# Side-chain swaps in a minibinder against RuvB

The target is the bacterial ATP-dependent DNA helicase RuvB.

Target sequence: MITVSIKDEYAEILSNFGNLESAIDLALKRYTIEQITTKIAGLKQKNLNYQNKYKTDYFTFCQKIQQDETFINYIETKVEKLWEIDLSDWEFSYQGIIDWTVKLQTILLV

Starting minibinder sequence: DIVYRSEFIIRRKGLTVRFRITIDESGILRLEISFSNGSRITFLFQVRKLSDTSFSVTFLSVSEVRPLSEEDLKWAKERAEPLAELFAKQYLQQ

Computed backbone of the complex, before any changes:
């Protein structure tokens, strides 16, 4: 449990809407959902951008770079010389979508 | 202690190439590139958070086990700083 102080002005106003703790809890939940949703949307857009750039989904891309040297030669010469940087950024966004979706599901059940 | 870790594998010129990245509590980023023929090159960088919105990545050293060809060394060097900057960014955004 973490304790934080809130400004007296907020406490006074929020108390008019019912129990102060309930009002704060609802406000935090709404803000948290908004922040997580915005984060997921950004990560999904990044994932879509890489799918368009490399013409494949993340899972298939990972299989090809481990198995197909002709594919690697093509992307390195015709798509992106430093594709390994894109790979790492793409993995981060893909895993981030999963991780933040789990956090969103948790908050929705609180 | 290691506070950030990432790894991936690729195929290149008939070899399996493994990238291993760690960042420790002091901000030392270690980028190790290992080839299945036994060659390995390791880059060290210092990561420092400068503000809420900025950071620096400073090259410290490079070392090799079974020296790389001139071509492979160039290939690795071209990727080292961009990868270090990306991983530092990922670490600091956690």
């Amino acid at each position: 449990m973490i304790t934080v102080s809130i400004k007296d002005e907020y406490a006074e106003i929020l108390s008019n809407f019912g129990n102060l703790e309930s009002a704060i809890d609802l406000a935090l939940k709404r803000y948290t959902i908004e922040q997580i949703t915005t984060k997921i949307a950004g990560l999904k857009q990044k994932n879509l951008n890489y799918q368009n750039k490399y013409k494949t989904d993340y899972f298939t891309f990972c299989q090809k770079i481990q198995q197909d040297e002709t594919f690697i030669n093509y992307i390195e010469t015709k798509v992106e010389k430093l594709w390994e940087i894109d790979l790492s950024d793409w993995e981060f966004s893909y895993q981030g979508i999963i991780d933040w979706t789990v956090k969103l599901q948790t908050i929705l059940l609180v | 202690d290691i506070v950030y870790r990432s790894e991936f594998i690729i195929r290149r010129k008939g070899l399996t190439v493994r990238f291993r990245i760690t960042i420790d509590e002091s901000g030392i980023l270690r980028l190790e590139i290992s080839f299945s023929n036994g060659s390995r090159i390791t880059f060290l960088f210092q990561v420092r958070k400068l503000s809420d919105t900025s950071f620096s990545v400073t090259f410290l050293s490079v070392s090799e086990v079974r020296p790389l060809s001139e071509e492979d060394l160039k290939w690795a060097k071209e990727r080292a700083e961009p990868l270090a900057e990306l991983f530092a960014k990922q670490y600091l955004q956690q």

All structures and binding outcomes here are computed predictions, and none has been measured.

## Mutant 1: R11L

The swap R11L, in the binder's first strand, is expected to help. Arginine and leucine both make a backbone-to-backbone hydrogen bond with target I65 and rest against Q66, but leucine also touches target Q67 and E69. Its compact, uncharged side chain probably fits more closely against the carbon portions of these polar residues. R11L enters the parent sequence, the best design so far, on which each new mutant is built.

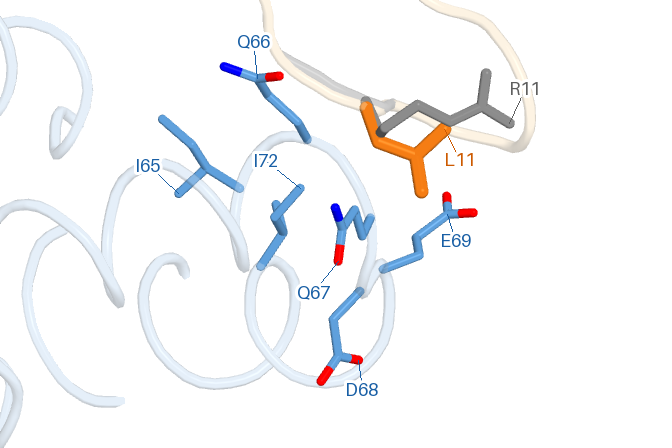
Binder swap R11L, with the old side chain in gray, the new one in orange and target I65, Q66, Q67, D68, E69 and I72 in blue. In every panel, a dashed line is a polar contact in that particular model; some don't hold up in repeat predictions, and the text doesn't count them.

## Mutant 2: P82F

With P82F in the binder's helix, predicted binding is far weaker. Proline sits against target I85, whereas the phenylalanine mutant cannot be placed reliably on the target. Both side chains are nonpolar, so the likely problem is size: there may be no room for an aromatic ring. The parent sequence keeps P82.

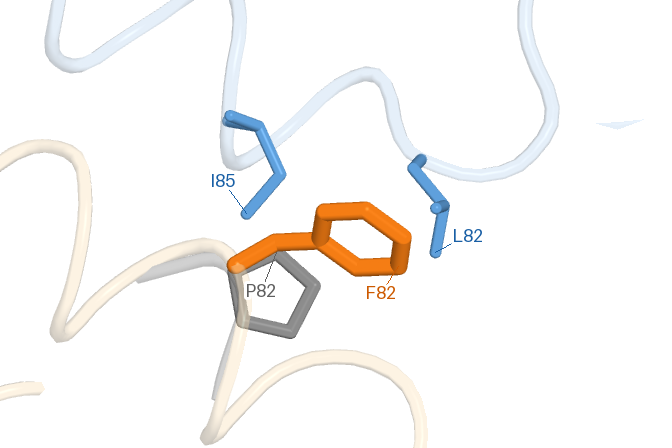
Binder swap P82F beside target L82 and I85.

## Mutant 3: F8E and L11I

Two swaps in the first strand, F8E and L11I, together lower predicted affinity sharply. In the parent sequence, F8 lies against target E84 and L87, and L11 against Q66, Q67 and E69. The mutant yields no dependable binding arrangement. Glutamate could be repelled by target E84, and the branching of isoleucine could spoil the fit at position 11, but their effects cannot be separated. Neither is kept.

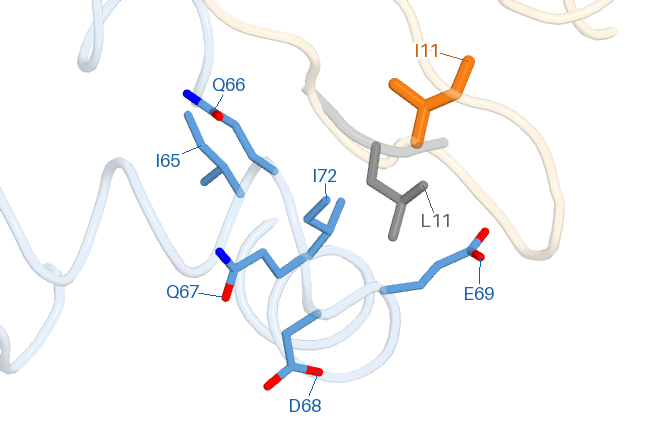
Binder swap L11I, with the mutant overlaid on the earlier design's pose, near target I65, Q66, Q67, D68, E69 and I72.

## Mutant 4: F87N

The helix mutant F87N outperforms the parent sequence in silico by a wide margin. Phenylalanine merely leans on target S88, while asparagine forms a hydrogen bond with it. Binder F8 also comes into contact with S88, and binder Q90 gives up its bond to that residue's backbone. A small polar amide appears to suit the serine much better than a bulky ring does. F87N is carried forward.

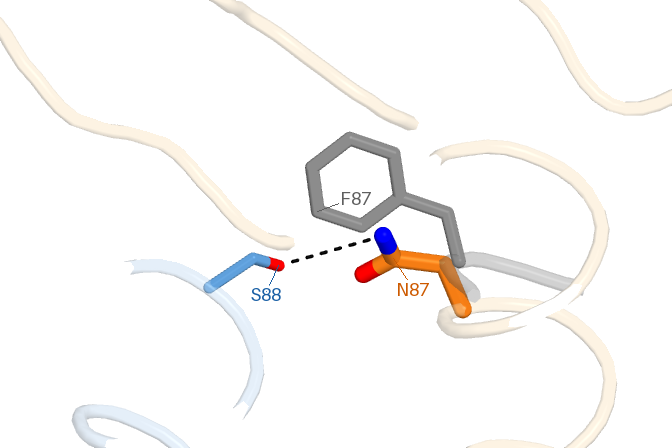
Binder swap F87N next to target S88.

## Mutant 5: S6N and R79M

Combining S6N in the first strand with R79M in the helix is expected to hurt badly. Binder S6 only grazes target S88 and E91, but R79 forms a salt bridge with target E84, bonds to the backbone of K81 and lies along L82 and I85.

Neither new residue holds a lasting contact. The binder shifts, its F8 leaves target E84, and its E78 loses a salt bridge to target K81. Removing the positive charge at 79 is a plausible cause, although S6N may contribute. Both swaps are dropped.

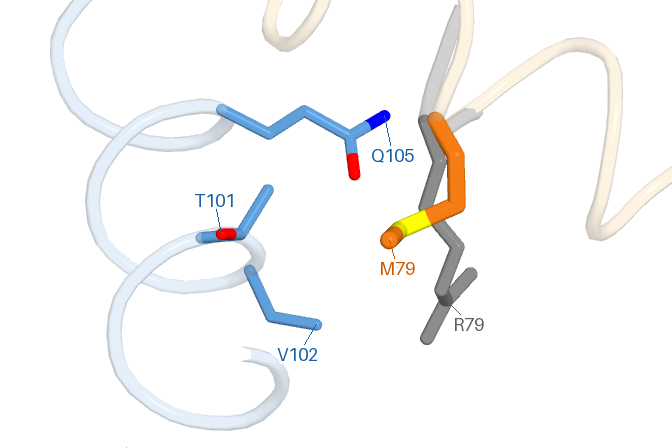
Binder swap R79M, with the old binder overlaid on the new pose, near target T101, V102 and Q105.

## Mutant 6: F55A and Q90H

With F55A in the fifth strand and Q90H in the helix, predicted affinity is higher. Position 55 does not engage the target before or after. Histidine retains glutamine's contact with target F92 and adds packing and a hydrogen bond to D89. Binder Q93 now touches target F92 and makes a backbone hydrogen bond to K39, while binder F8 loses touch with target E84.

A ring that can both pack and hydrogen bond seems well matched to this aromatic and acidic patch, though the gain belongs to the pair. Both swaps join the parent sequence.

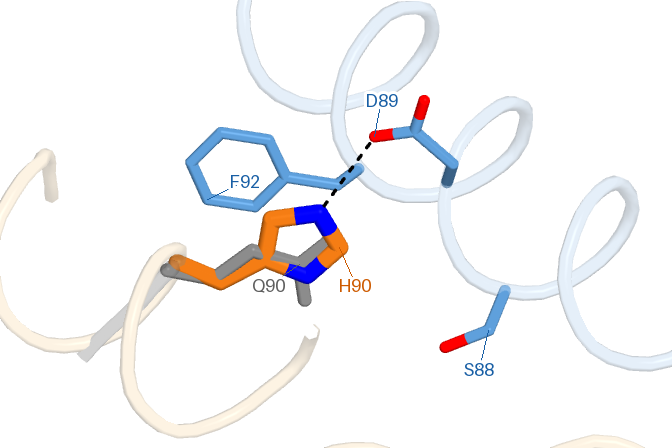
Binder swap Q90H among target S88, D89 and F92.

## Mutant 7: I10V and K77E

I10V in the first strand and K77E in the helix leave predicted binding about the same. Valine, though shorter than isoleucine, still reaches the ring of target W83. Position 77 has no consistent partner on the target, which may explain why reversing its charge is tolerated. The parent sequence is unchanged.

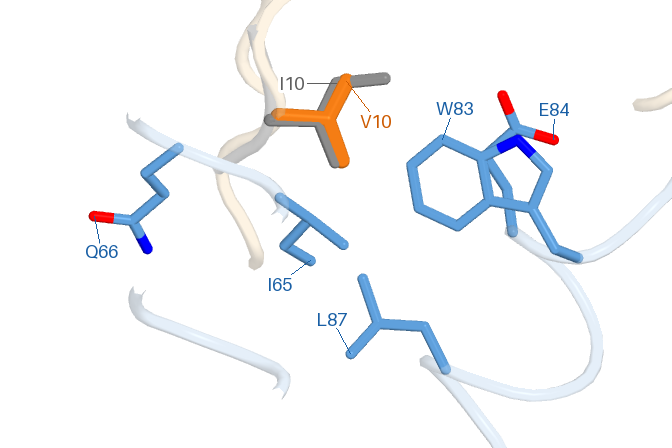
Binder swap I10V with target I65, Q66, W83, E84 and L87.

## Mutant 8: E7Y

The first-strand swap E7Y is expected to make little difference. Glutamate only brushes target E91, and tyrosine finds no stable contact, so its ring presumably adds nothing to the interface. Binder H90 stops packing against target D89, at no evident cost. E7 stays.

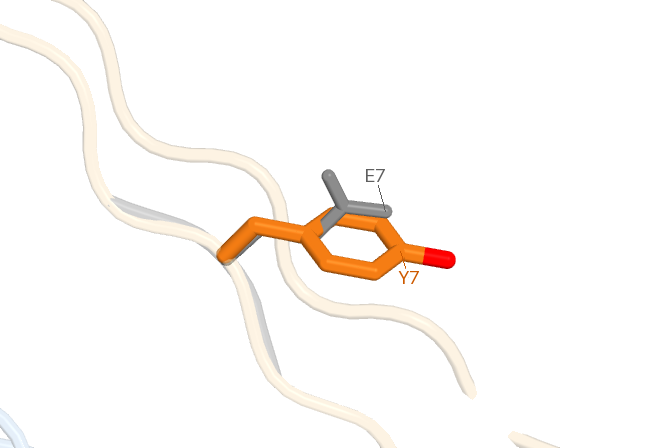
Binder swap E7Y, with no target residue near enough to be drawn.

## Mutant 9: I9Q and I10M

The neighboring strand swaps I9Q and I10M perform on a par with the parent sequence in silico. Binder I9 touches target Q66 and makes a backbone hydrogen bond to it, and glutamine likewise touches and bonds to Q66. Methionine keeps the contact with target W83 and extends to I65. The added nonpolar contact brings no clear benefit, and neither swap is retained.

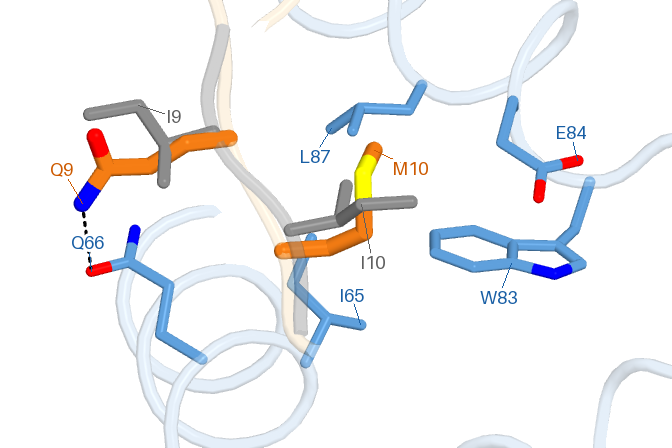
Binder swaps I9Q and I10M with target I65, Q66, W83, E84 and L87.

## Mutant 10: W75R and Q93D

After W75R and Q93D, both in the helix, predicted affinity is essentially unchanged. Tryptophan hardly reaches target E84, whereas arginine forms salt bridges with E76 and E84. Aspartate preserves glutamine's backbone hydrogen bond to target K39 and its contact with F92. Binder R79 also gains a bridge to target E76, and binder F8 meets target E84 again. The new ion pairs may barely repay the cost of shedding water. The parent sequence stands.

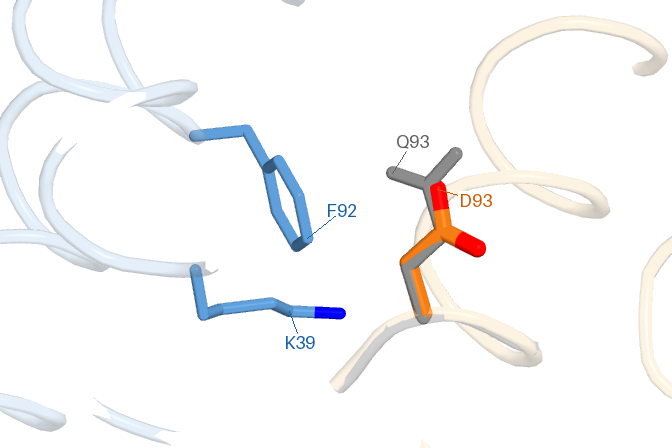
Binder swap Q93D beside target K39 and F92.

## Mutant 11: K13Q and E78V

Pairing K13Q in a loop with E78V in the helix is expected neither to help nor to hurt. Position 13 bonds to target E69 through its backbone, and the bond survives the change of side chain. At 78, a salt bridge with target K81 gives way to nonpolar contact with L82, possibly an even trade. Neither swap is adopted.

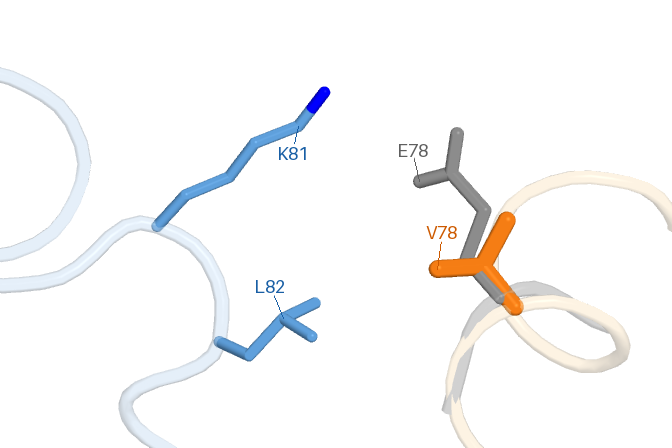
Binder swap E78V near target K81 and L82.

## Mutant 12: F8Y

With F8Y in the first strand, predicted binding holds about level. Tyrosine covers target L87 and S88 as phenylalanine does, and adds a hydrogen bond to S88. The packing of the shared ring seems to matter more than the extra bond. F8 remains in the parent sequence.

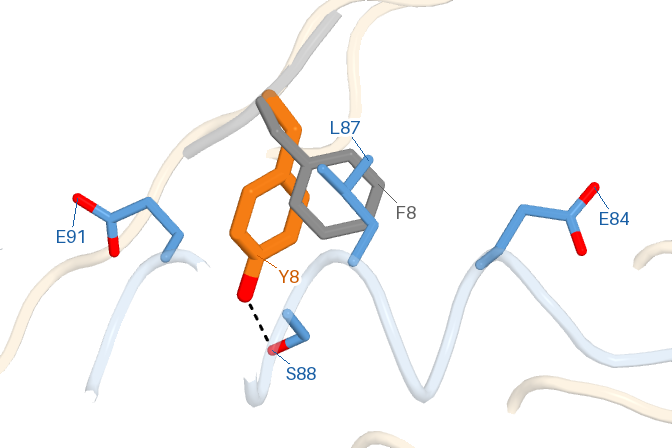
Binder swap F8Y with target E84, L87, S88 and E91.

## Mutant 13: S6Y

The first-strand mutant S6Y underperforms in silico. Where serine scarcely meets target S88 and E91, tyrosine presses against both and hydrogen bonds to E91. Binder R79 also gains a salt bridge to target E76.

Elsewhere, however, binder F8 trades target S88 for E84, H90 no longer rests on target D89, and Q93 loses its backbone bond to target K39. The large ring may win local contacts by unsettling the rest of the interface. S6 is kept.

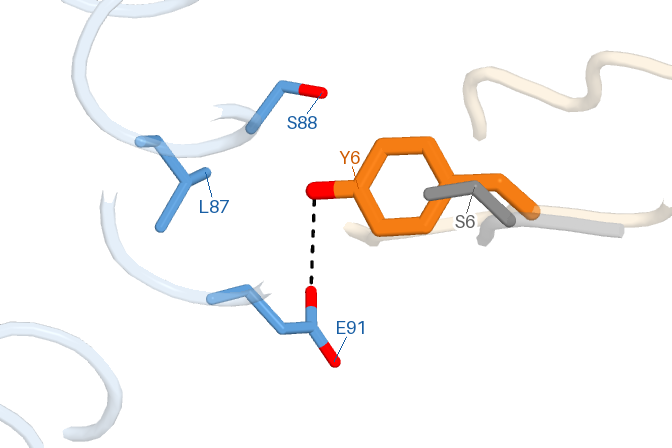
Binder swap S6Y beside target L87, S88 and E91.

## Mutant 14: Q46R and R66G

Q46R in the fourth strand and R66G in a loop have no appreciable effect on predicted affinity. Neither position makes sustained contact with the target, with the old residue or the new, which is consistent with a neutral result. Both swaps are set aside.

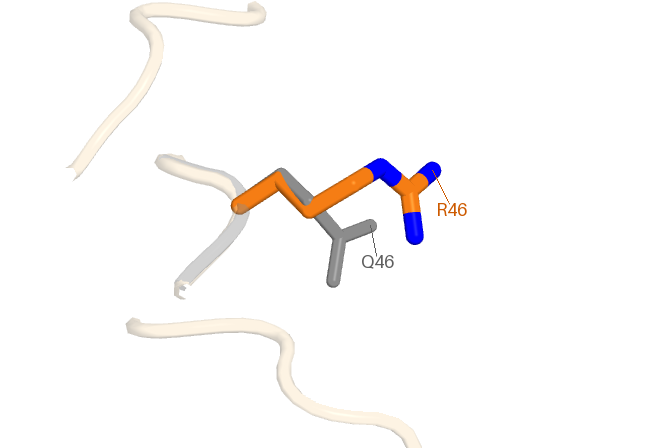
Binder swap Q46R, with no target residue within drawing range.

## Mutant 15: P82A

The helix swap P82A roughly matches the parent sequence in silico. Alanine touches target I85 just as proline does, although binder E78 loses its salt bridge to target K81. Set beside the large loss with phenylalanine, this suggests that position 82 needs a small side chain more than it needs proline itself. P82 stays.

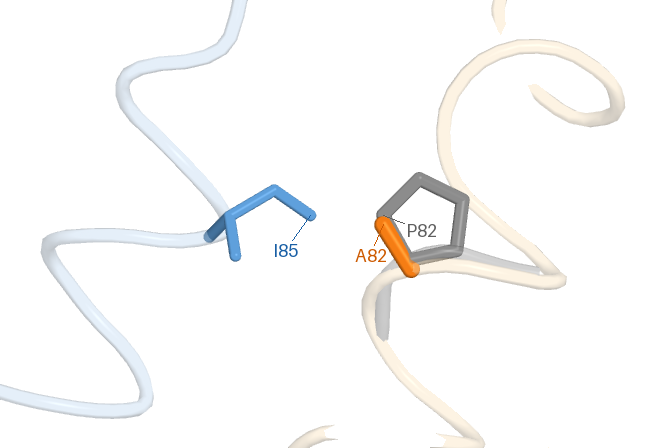
Binder swap P82A against target I85.

## Mutant 16: R79K

R79K, in the helix, leaves predicted binding much as it is. Lysine preserves the salt bridge with target E84 and the packing against L82 and E84. It gives up arginine's contact with target I85 and bond to the K81 backbone, and binder E78 no longer bridges to K81. The positive charge and long side chain are therefore likely to be the features that count. The parent sequence retains R79.

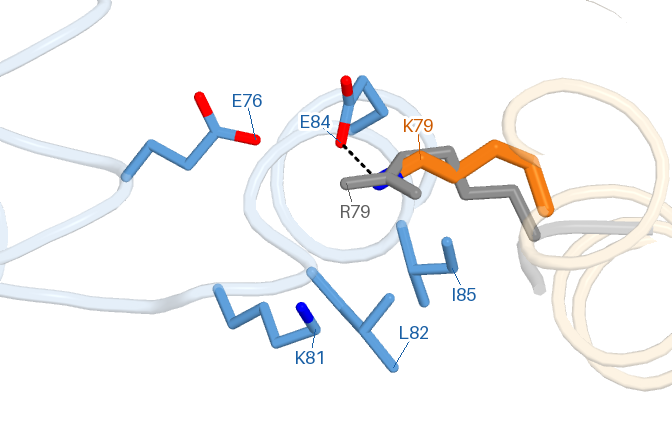
Binder swap R79K among target E76, K81, L82, E84 and I85.

## Mutant 17: F8R and Q93M

With F8R in the first strand and Q93M in the helix, predicted binding is weaker. Arginine still lies against target L87 and S88 and adds a salt bridge to E91. Methionine still touches target F92, but the backbone bond to K39 disappears. Binder I9 and H90 also lose their packing against target Q66 and D89, respectively. A flexible, charged chain may be a poor substitute for a ring beside target L87, but either swap could be responsible. Neither is kept.

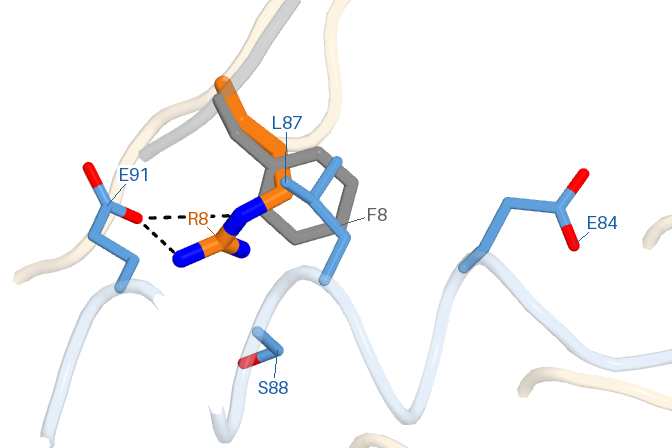
Binder swap F8R with target E84, L87, S88 and E91.

## Mutant 18: L11H

The first-strand swap L11H gives about the same predicted affinity. Histidine maintains the backbone bond with target I65 and the contacts with Q66 and E69. It exchanges target Q67 for I72 and adds a hydrogen bond to E69. This site apparently accepts a medium-sized polar ring as readily as leucine. L11 is retained.

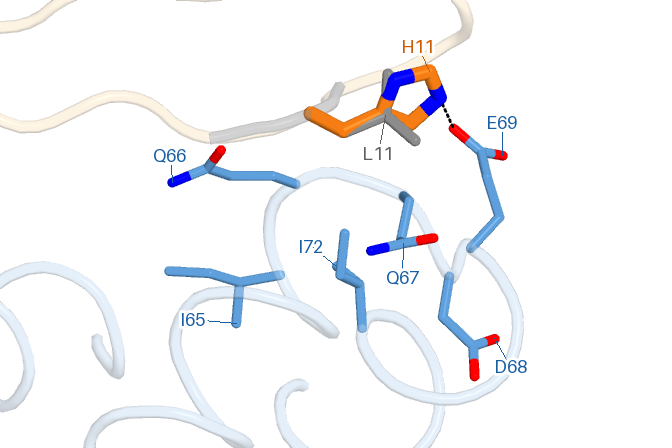
Binder swap L11H with target I65, Q66, Q67, D68, E69 and I72.

## The resulting design

The best design overall is mutant 6, which carries R11L, F55A, F87N and Q90H. Its predicted binding is far stronger than that of the starting design, and its interface is modelled with confidence.

Final sequence: DIVYRSEFIILRKGLTVRFRITIDESGILRLEISFSNGSRITFLFQVRKLSDTSASVTFLSVSEVRPLSEEDLKWAKERAEPLAELNAKHYLQQ

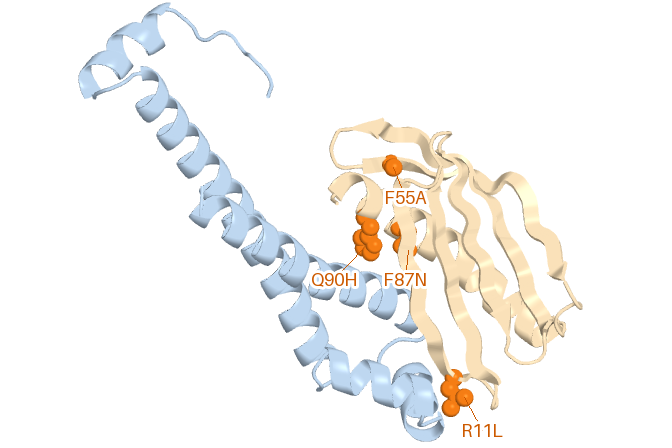
The whole final complex, with the target in pale blue, the binder in pale orange and the side chains that differ from the start as orange spheres.

## What this target wants from a binder

The predictions favor an interface shared between the binder's first strand and its helix. On the strand, they favor an aromatic ring at 8 against target L87 and S88, a nonpolar side chain at 10 against W83, and leucine or histidine over arginine at 11. Backbone hydrogen bonds from binder positions 9, 11, 13 and 14 hold this segment to target I65, Q66 and E69.

On the helix, they favor arginine or lysine at 79 for target E84, and proline or alanine at 82 against target I85. Binder L83 and L86 also cover I85, though neither is varied here. The clearest single gain comes from asparagine at 87, bonded to target S88. Histidine at 90 appears to suit target D89 and F92, but is tested only together with F55A.

The predictions disfavor bulky rings at binder positions 6, 82 and 87. Placing a charge at 8 or removing the one at 79 also looks risky, although that evidence comes from paired swaps. Extra hydrogen bonds and salt bridges often leave predicted affinity no higher, so a new contact is best weighed against those it displaces.